Scientist: The target is a ubiquitin-like domain-containing protein from Lactococcus: MFEITLVMQNDEMDIVIPKKVTFGRLRSLLRSLFLEHGNALPENILLKIQGKTVRLQDSDWLSDFGIGNGEKIEIVIGEGGES

The starting binder is a nanobody: EVQLLESGGGEVQPGGSLRLSCAASGFFFFFADMSWYRQAPGKQREWVSTIKSGGSTEYAESVKGRFTISRDNAKNTLYLQMSSLRAEDTAVYYCAAKQIPYLVGGITIKPGPMYWGQGTLVTVKP

Predicted complex (target, then binder):
């Protein structure tokens, strides 16, 4: 299990995620967590890992890319058009 | 950073009413259970009421039927409507927040510490 800090805008909370999780499954689980508490996140949310510039496909395992305990993972909602 | 800011305290006659508010910031309010506690001079802090993130409510026996807890998740605000106030309700009232453990498909919200406000004084005149 990995302990991480989930961040959205100015709000944070500490969560535990499986050591073996794909990028796509993590995104889906986060959307389910928020929905069960009455907060529907858009399907197109992005997850940013602070301090890392990895490009992961939905099928990639987070642990295979050195992502683990102590990460801050930010939910970013809705990329608009170019500015 | 977490902030809880109570307001609405004051002096009131026996049988009177007050509405307390608690403005919250710095945490995911809709994931938290919110509570009111109170502490009279020289006594231990005691639990008054809790409203869970899902909306269900619980009350200490001493306040049932007189106090109503509610929350507005859109405003990140917790309320306590107090009626039929008695001298024994005189206390500093504290807003408290706690992140409750929750499990969804292998994600666990960790239990958080209890966060506390600064308190608001309610005085019921004898």
């Amino acid at each position: 299990m990995f302990e991480i800090t989930l961040v959205m805008q100015n709000d944070e909370m500490d969560i535990v995620i499986p050591k073996k999780v794909t990028f796509g499954r993590l995104r889906s689980l986060l959307r389910s967590l928020f929905l069960e508490h009455g907060n529907a996140l858009p399907e197109n949310i992005l997850l940013k890992i602070q301090g890392k510039t990895v490009r992961l496909q939905d099928s990639d395992w987070l642990s295979d890319f050195g992502i683990g305990n102590g990460e801050k993972i930010e939910i970013v909602i809705g990329e608009g058009g170019e500015s | 950073e977490v902030q809880l800011l109570e307001s609405g305290g004051g002096e009131v006659q026996p049988g009177g009413s007050l509405r307390l508010s608690c403005a919250a910031s710095g945490f995911f309010f809709f994931f938290a259970d919110m509570s009111w506690y109170r502490q009279a001079p020289g006594k231990q802090r005691e639990w008054v009421s809790t409203i869970k993130s899902g909306g269900s409510t619980e009350y200490a026996e001493s306040v049932k039927g007189r106090f109503t807890i509610s929350r507005d998740n859109a405003k990140n605000t917790l309320y306590l409507q107090m009626s039929s106030l008695r001298a024994e309700d005189t206390a500093v009232y504290y807003c408290a927040a706690k992140q409750i453990p929750y499990l969804v498909g292998g994600i666990t919200i960790k239990p958080g510490p209890m966060y506390w406000g600064q308190g608001t004084l309610v005085t019921v005149k004898p």

Where do they meet?

Colleague: Binder CDR1 residues F28, F30 and F31 cover a patch around target M13 and F34. CDR3 lies against the target's helix, around L29 and L33, and pairs with its strand at D14 and V16. Numbering is sequential, not an antibody scheme. The structures come from modelling, and every effect on binding is predicted from them rather than measured.

Scientist: Take F30->Y with F31->L. F30 touches target F34, H37 and N39; F31 touches target M13, L33, F34 and H37. Is this variant predicted to bind worse?

Colleague: Yes, worse, and it has no reliable placement. Leucine may fill the hydrophobic patch less well, but this round cannot separate the edits.

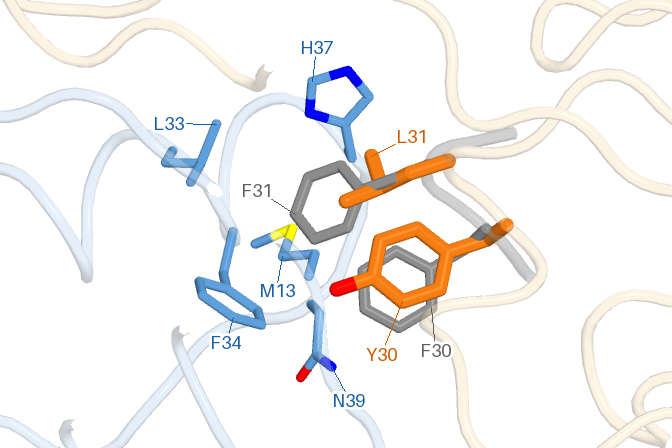
F31->L and F30->Y near target M13, L33, F34, H37 and N39, with old side chains gray, new ones orange and target residues blue. Each close-up shows one of several predicted models, with close polar atoms joined by dashes; the text goes by what most predictions agree on, which may be fewer bonds.

Scientist: F27->N comes with Y102->S. F27, in CDR1, grazes target D11 and E12. Y102, in CDR3, rests on target L33, E36 and H37, hydrogen-bonding to E36. Tag the prediction: better, worse or tie?

Colleague: Tie. N27 makes hydrogen bonds with target M8, Q9 and D11, and S102 with target H37. Binder S53 and Q99 also gain contacts, while K110 loses packing on target D14. The gains may offset the missing tyrosine ring.

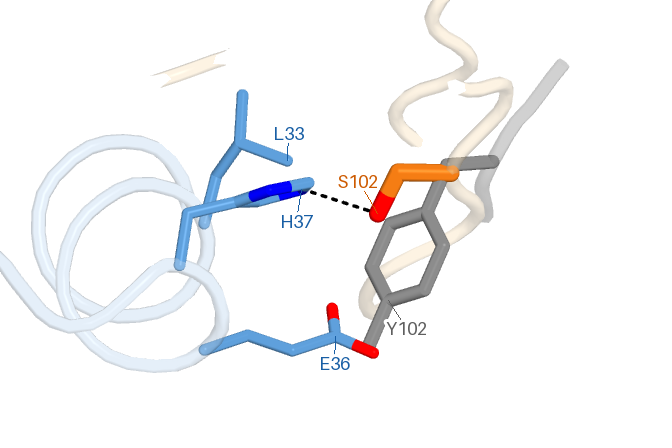
Y102->S beside target L33, E36 and H37.

Scientist: S53 in CDR2 just brushes target H37, as G105 in CDR3 does target L29. Sort S53->M with G105->S: stronger predicted binder, weaker, or no change?

Colleague: No change. M53 settles against target H37, while S105 stays marginal. Both positions seem peripheral.

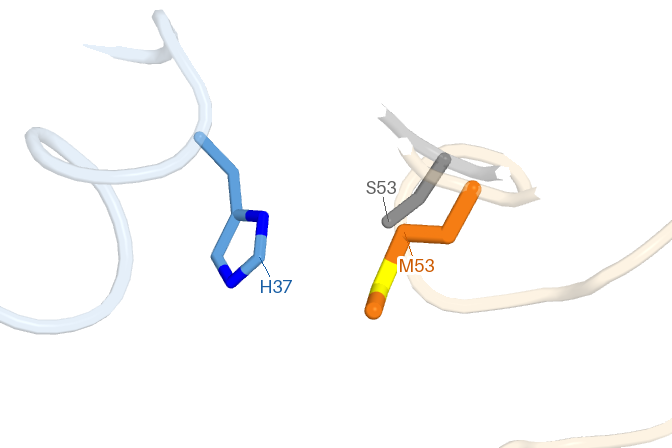
S53->M beside target H37.

Scientist: F30->G alone removes the ring lying against target F34, H37 and N39. Is it expected to bind less or more avidly than the incumbent, our best design so far?

Colleague: About equally. Glycine hardly reaches target H37 and N39, so the ring appears dispensable despite its contacts. That casts suspicion on F31->L in the first round, without clearing the tyrosine.

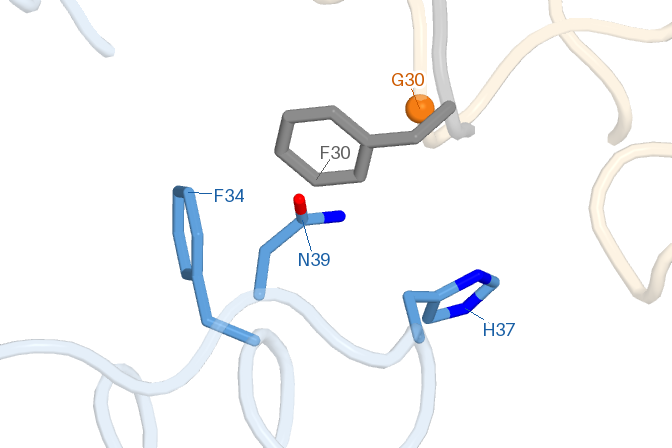
F30->G near target F34, H37 and N39.

Scientist: In CDR3, T108 forms a backbone hydrogen bond with target V16. Is T108->I predicted to bind worse?

Colleague: No, about equally. Isoleucine keeps that bond. Because the strands pair through their backbones, the side chain probably matters little.

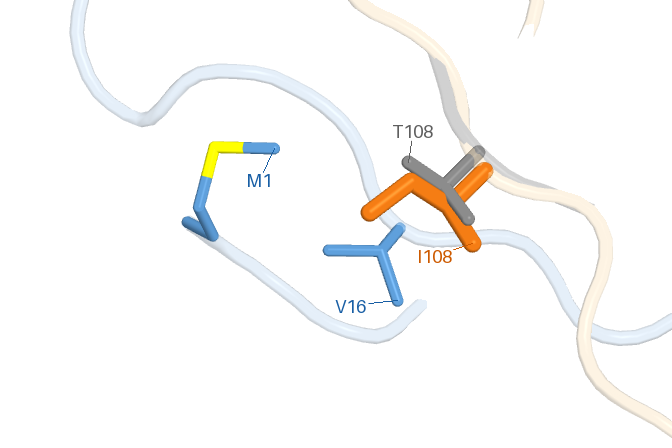
T108->I near target M1 and V16.

Scientist: Its neighbour I109 sits against target M13 and L33. Which tag does the prediction give I109->Y: better, worse or tie?

Colleague: Worse, with no dependable bound structure. I infer that a long, hydroxyl-tipped ring fits poorly in this nonpolar space between strand and helix.

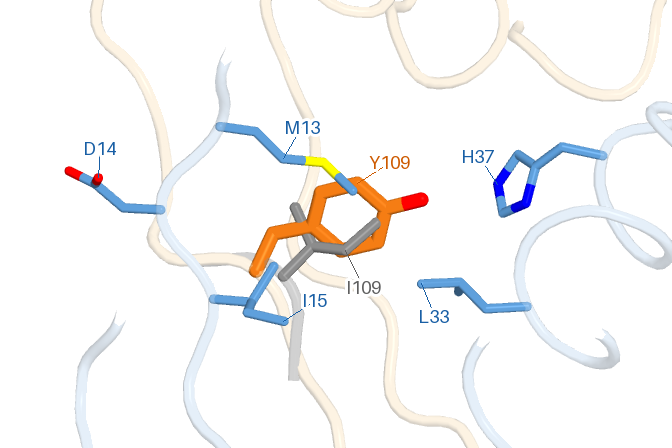
I109->Y among target M13, D14, I15, L33 and H37.

Scientist: Consider F28->P with Y102->R. F28 nestles among target M8, D11, E12, M13 and F34, and Y102 meets target L33, E36 and H37. Is predicted binding stronger, weaker or unchanged?

Colleague: Weaker, and the binder's position becomes uncertain. Proline removes a well-surrounded aromatic ring and constrains the backbone, though the arginine could also contribute.

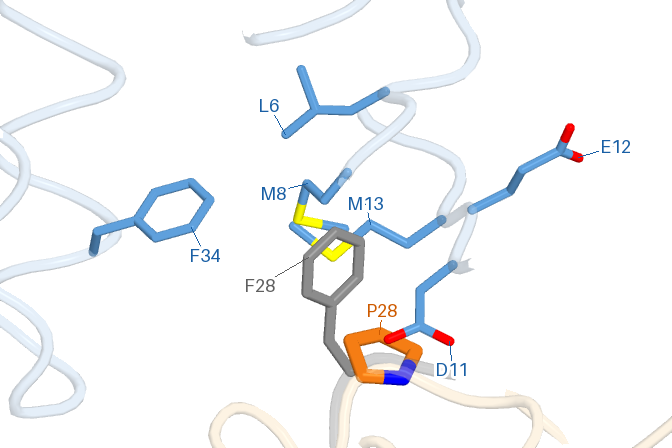
F28->P among target L6, M8, D11, E12, M13 and F34.

Scientist: F28->K alone replaces that same ring beside target M8, M13 and F34. Should we expect less or more avid binding?

Colleague: Less avid, by prediction, and no convincing complex emerges. Despite the target's acidic D11 and E12 nearby, its methionines and phenylalanine probably need a hydrophobic partner. The start remains the incumbent.

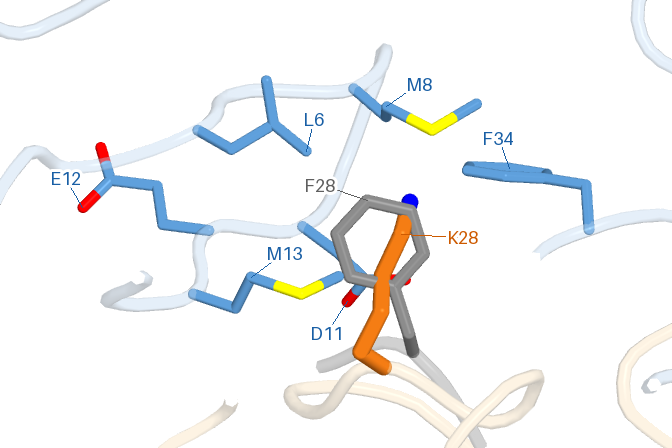
F28->K among target L6, M8, D11, E12, M13 and F34.

Scientist: Now F30->S with G106->F. F30 contacts target F34, H37 and N39, while G106 in CDR3 skims target M1, V16, I17 and P18. Is the pair predicted to bind worse?

Colleague: No, better, and both edits enter the incumbent. S30 hydrogen-bonds to target N39, and F106 lies against target P18, V21, R25, L26 and L29. The ring plausibly covers nonpolar surface that glycine leaves open, although neither edit is tested alone.

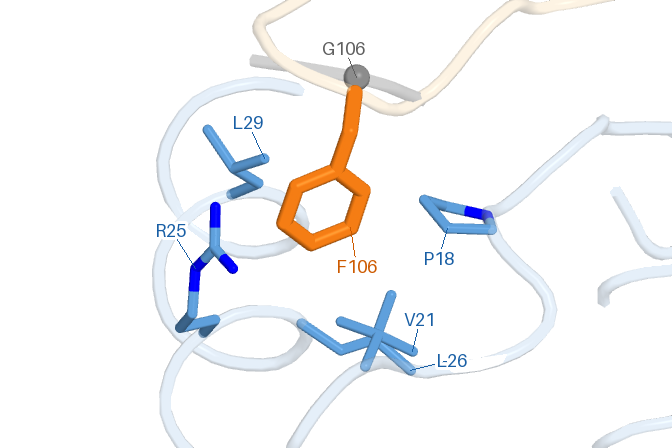
G106->F against target P18, V21, R25, L26 and L29.

Scientist: F31 touches target M13, L33, F34 and H37, and I107 in CDR3 touches target I15, L26, L29 and L30. How would you tag the prediction for F31->Q with I107->T?

Colleague: Far worse, with no trustworthy placement. Both edits put polar groups against largely hydrophobic surface, probably costing packing and burying unsatisfied hydrogen-bonding groups. Their shares are unknown.

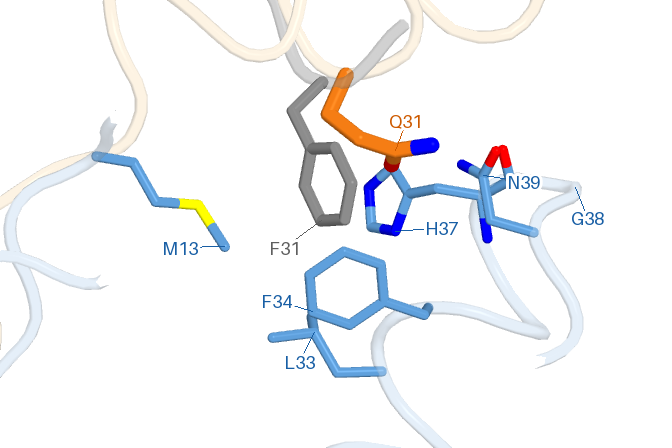
F31->Q, laid onto the earlier design's pose, near target M13, L33, F34 and H37.

Scientist: In the incumbent's CDR3, V104 leans on target L33. Which bin takes V104->H: stronger, weaker or no change?

Colleague: A far stronger predicted binder, and the new incumbent. H104 contacts target L29, S32, L33 and E36, hydrogen-bonding to S32, E36 and the backbone of L29 and L33. Binder K110 loses its packing on target I15. The larger, flat side chain seems to span more of the helix than valine, possibly helped by those bonds.

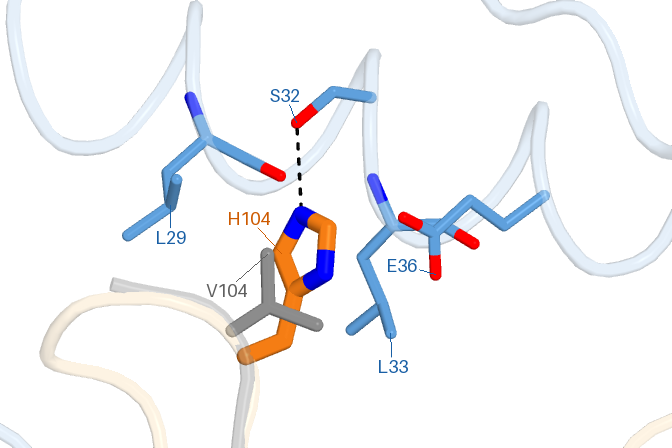
V104->H against target L29, S32, L33 and E36.

Scientist: Also in CDR3, I100->P accompanies F106->W. I100 has no consistent contact, and F106 covers target P18, V21, R25, L26 and L29. Is modelled binding less or more avid?

Colleague: More avid, so both carry forward. W106 keeps those neighbours and adds target I17, while P100 still makes no lasting contact. Binder G26 loses a backbone bond to target E12, and binder I107 loses target L26. Broader ring coverage or a stiffer loop could explain the gain.

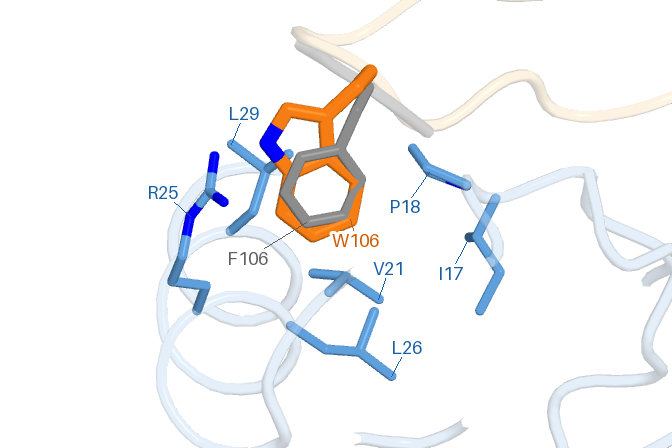
F106->W against target I17, P18, V21, R25, L26 and L29.

Scientist: Take G26->A with Y102->T. G26, in CDR1, grazes target N10, D11 and E12. Y102 rests on target L33 and H37 and hydrogen-bonds to E36. Is predicted binding worse?

Colleague: Yes, far worse. A26 only brushes target D11, and T102 has no stable contact. Binder E1 gains a backbone bond to target N10, and binder F27 gains target M8 and F34. Losing tyrosine may hurt, but the earlier serine variant ties, so the accompanying edits may matter too.

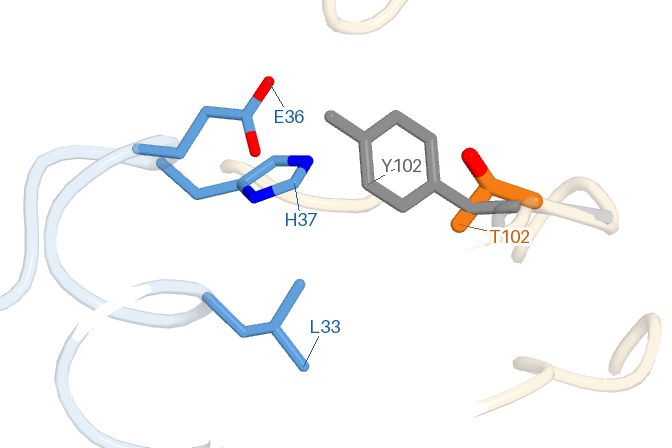
Y102->T near target L33, E36 and H37.

Scientist: F27 bonds through its backbone to target D11, and I107 sits against target I15, L29 and L30. Tag F27->K with I107->W: better, worse or tie?

Colleague: Far worse in the prediction, and the bound arrangement is unresolved. Tryptophan may be too bulky between the target's strand and helix, though the lysine cannot be excluded.

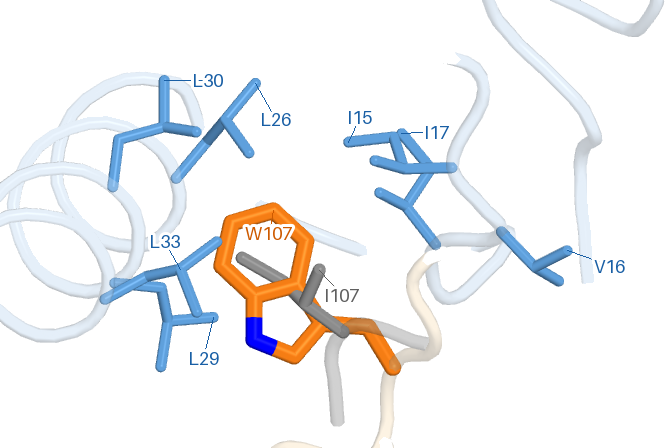
I107->W among target I15, V16, I17, L26, L29, L30 and L33.

Scientist: F27->W alone enlarges the residue making that backbone bond to target D11. Does it sort as stronger, weaker or unchanged?

Colleague: A weaker predicted binder. Yet W27 keeps the bond and reaches target M8, L41 and I77, while binder S30 and H104 gain packing on target H37 and E36, respectively. The contacts do not explain the decline.

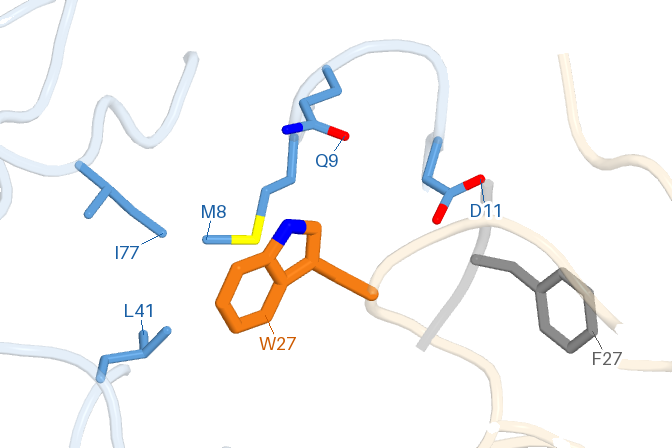
F27->W, with the old binder laid onto the new pose, near target M8, Q9, D11, L41 and I77.

Scientist: F28->L comes with K110->D. F28 occupies the patch around target M8, M13 and F34. K110, in CDR3, forms a salt bridge with target E3, pairs with the backbone of D14 and touches V16. Less or more avid than the incumbent?

Colleague: Far less, as computed, with no credible docking. Aspartate probably repels target E3 and D14, and leucine may underfill the ring's space. Either could dominate.

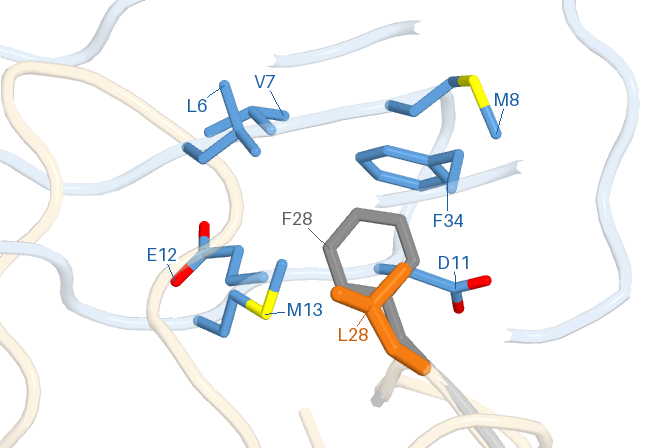
F28->L, laid onto the earlier design's pose, among target M8, D11, E12, M13 and F34.

Scientist: Consider Y102->H with H104->F. Y102 meets target L33, E36 and H37. H104 lies along target L29, S32 and L33, hydrogen-bonding to S32, E36 and the L33 backbone. Is this predicted to bind worse?

Colleague: No, about equally, so the incumbent stays. H102 only grazes target L33 and H37. F104 covers target L29, S32, L33 and E36 without hydrogen bonds, suggesting that ring packing supplies much of this position's value.

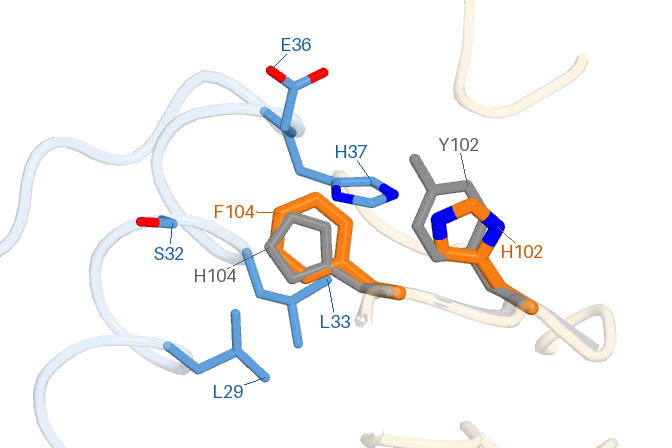
H104->F and Y102->H beside target L29, S32, L33, E36 and H37.

Scientist: Which design ranks best overall?

Colleague: The one carrying F30->S, I100->P, V104->H and, by way of phenylalanine, G106->W. It has a confidently modelled interface and is predicted to bind far better than the start: EVQLLESGGGEVQPGGSLRLSCAASGFFFSFADMSWYRQAPGKQREWVSTIKSGGSTEYAESVKGRFTISRDNAKNTLYLQMSSLRAEDTAVYYCAAKQPPYLHGWITIKPGPMYWGQGTLVTVKP

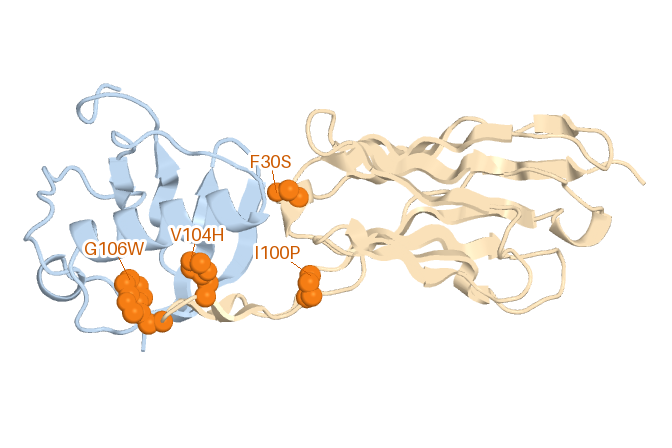
The whole final complex, with the target pale blue, the binder pale orange and side chains differing from the start as orange spheres.

Scientist: What does this target want from a binder?

Colleague: The predictions favor rings along its helix. Histidine at binder 104 has the clearest support, and a large aromatic at 106 appears in both improved pairs. They also favor keeping the binder's hydrophobic centre: phenylalanine at 28 and 31, and isoleucine at 107 and 109. Binder 108 and 110 supply backbone pairing, with lysine at 110 facing target E3. Binder 30 can be small, while the need for Y102 seems to depend on context.

They disfavor lysine at binder 28, tyrosine at 109 and tryptophan at 27, despite that ring's extra contacts. On evidence from paired edits only, they also discourage polar replacements at 31 and 107, extra bulk at 107 and an acid at 110.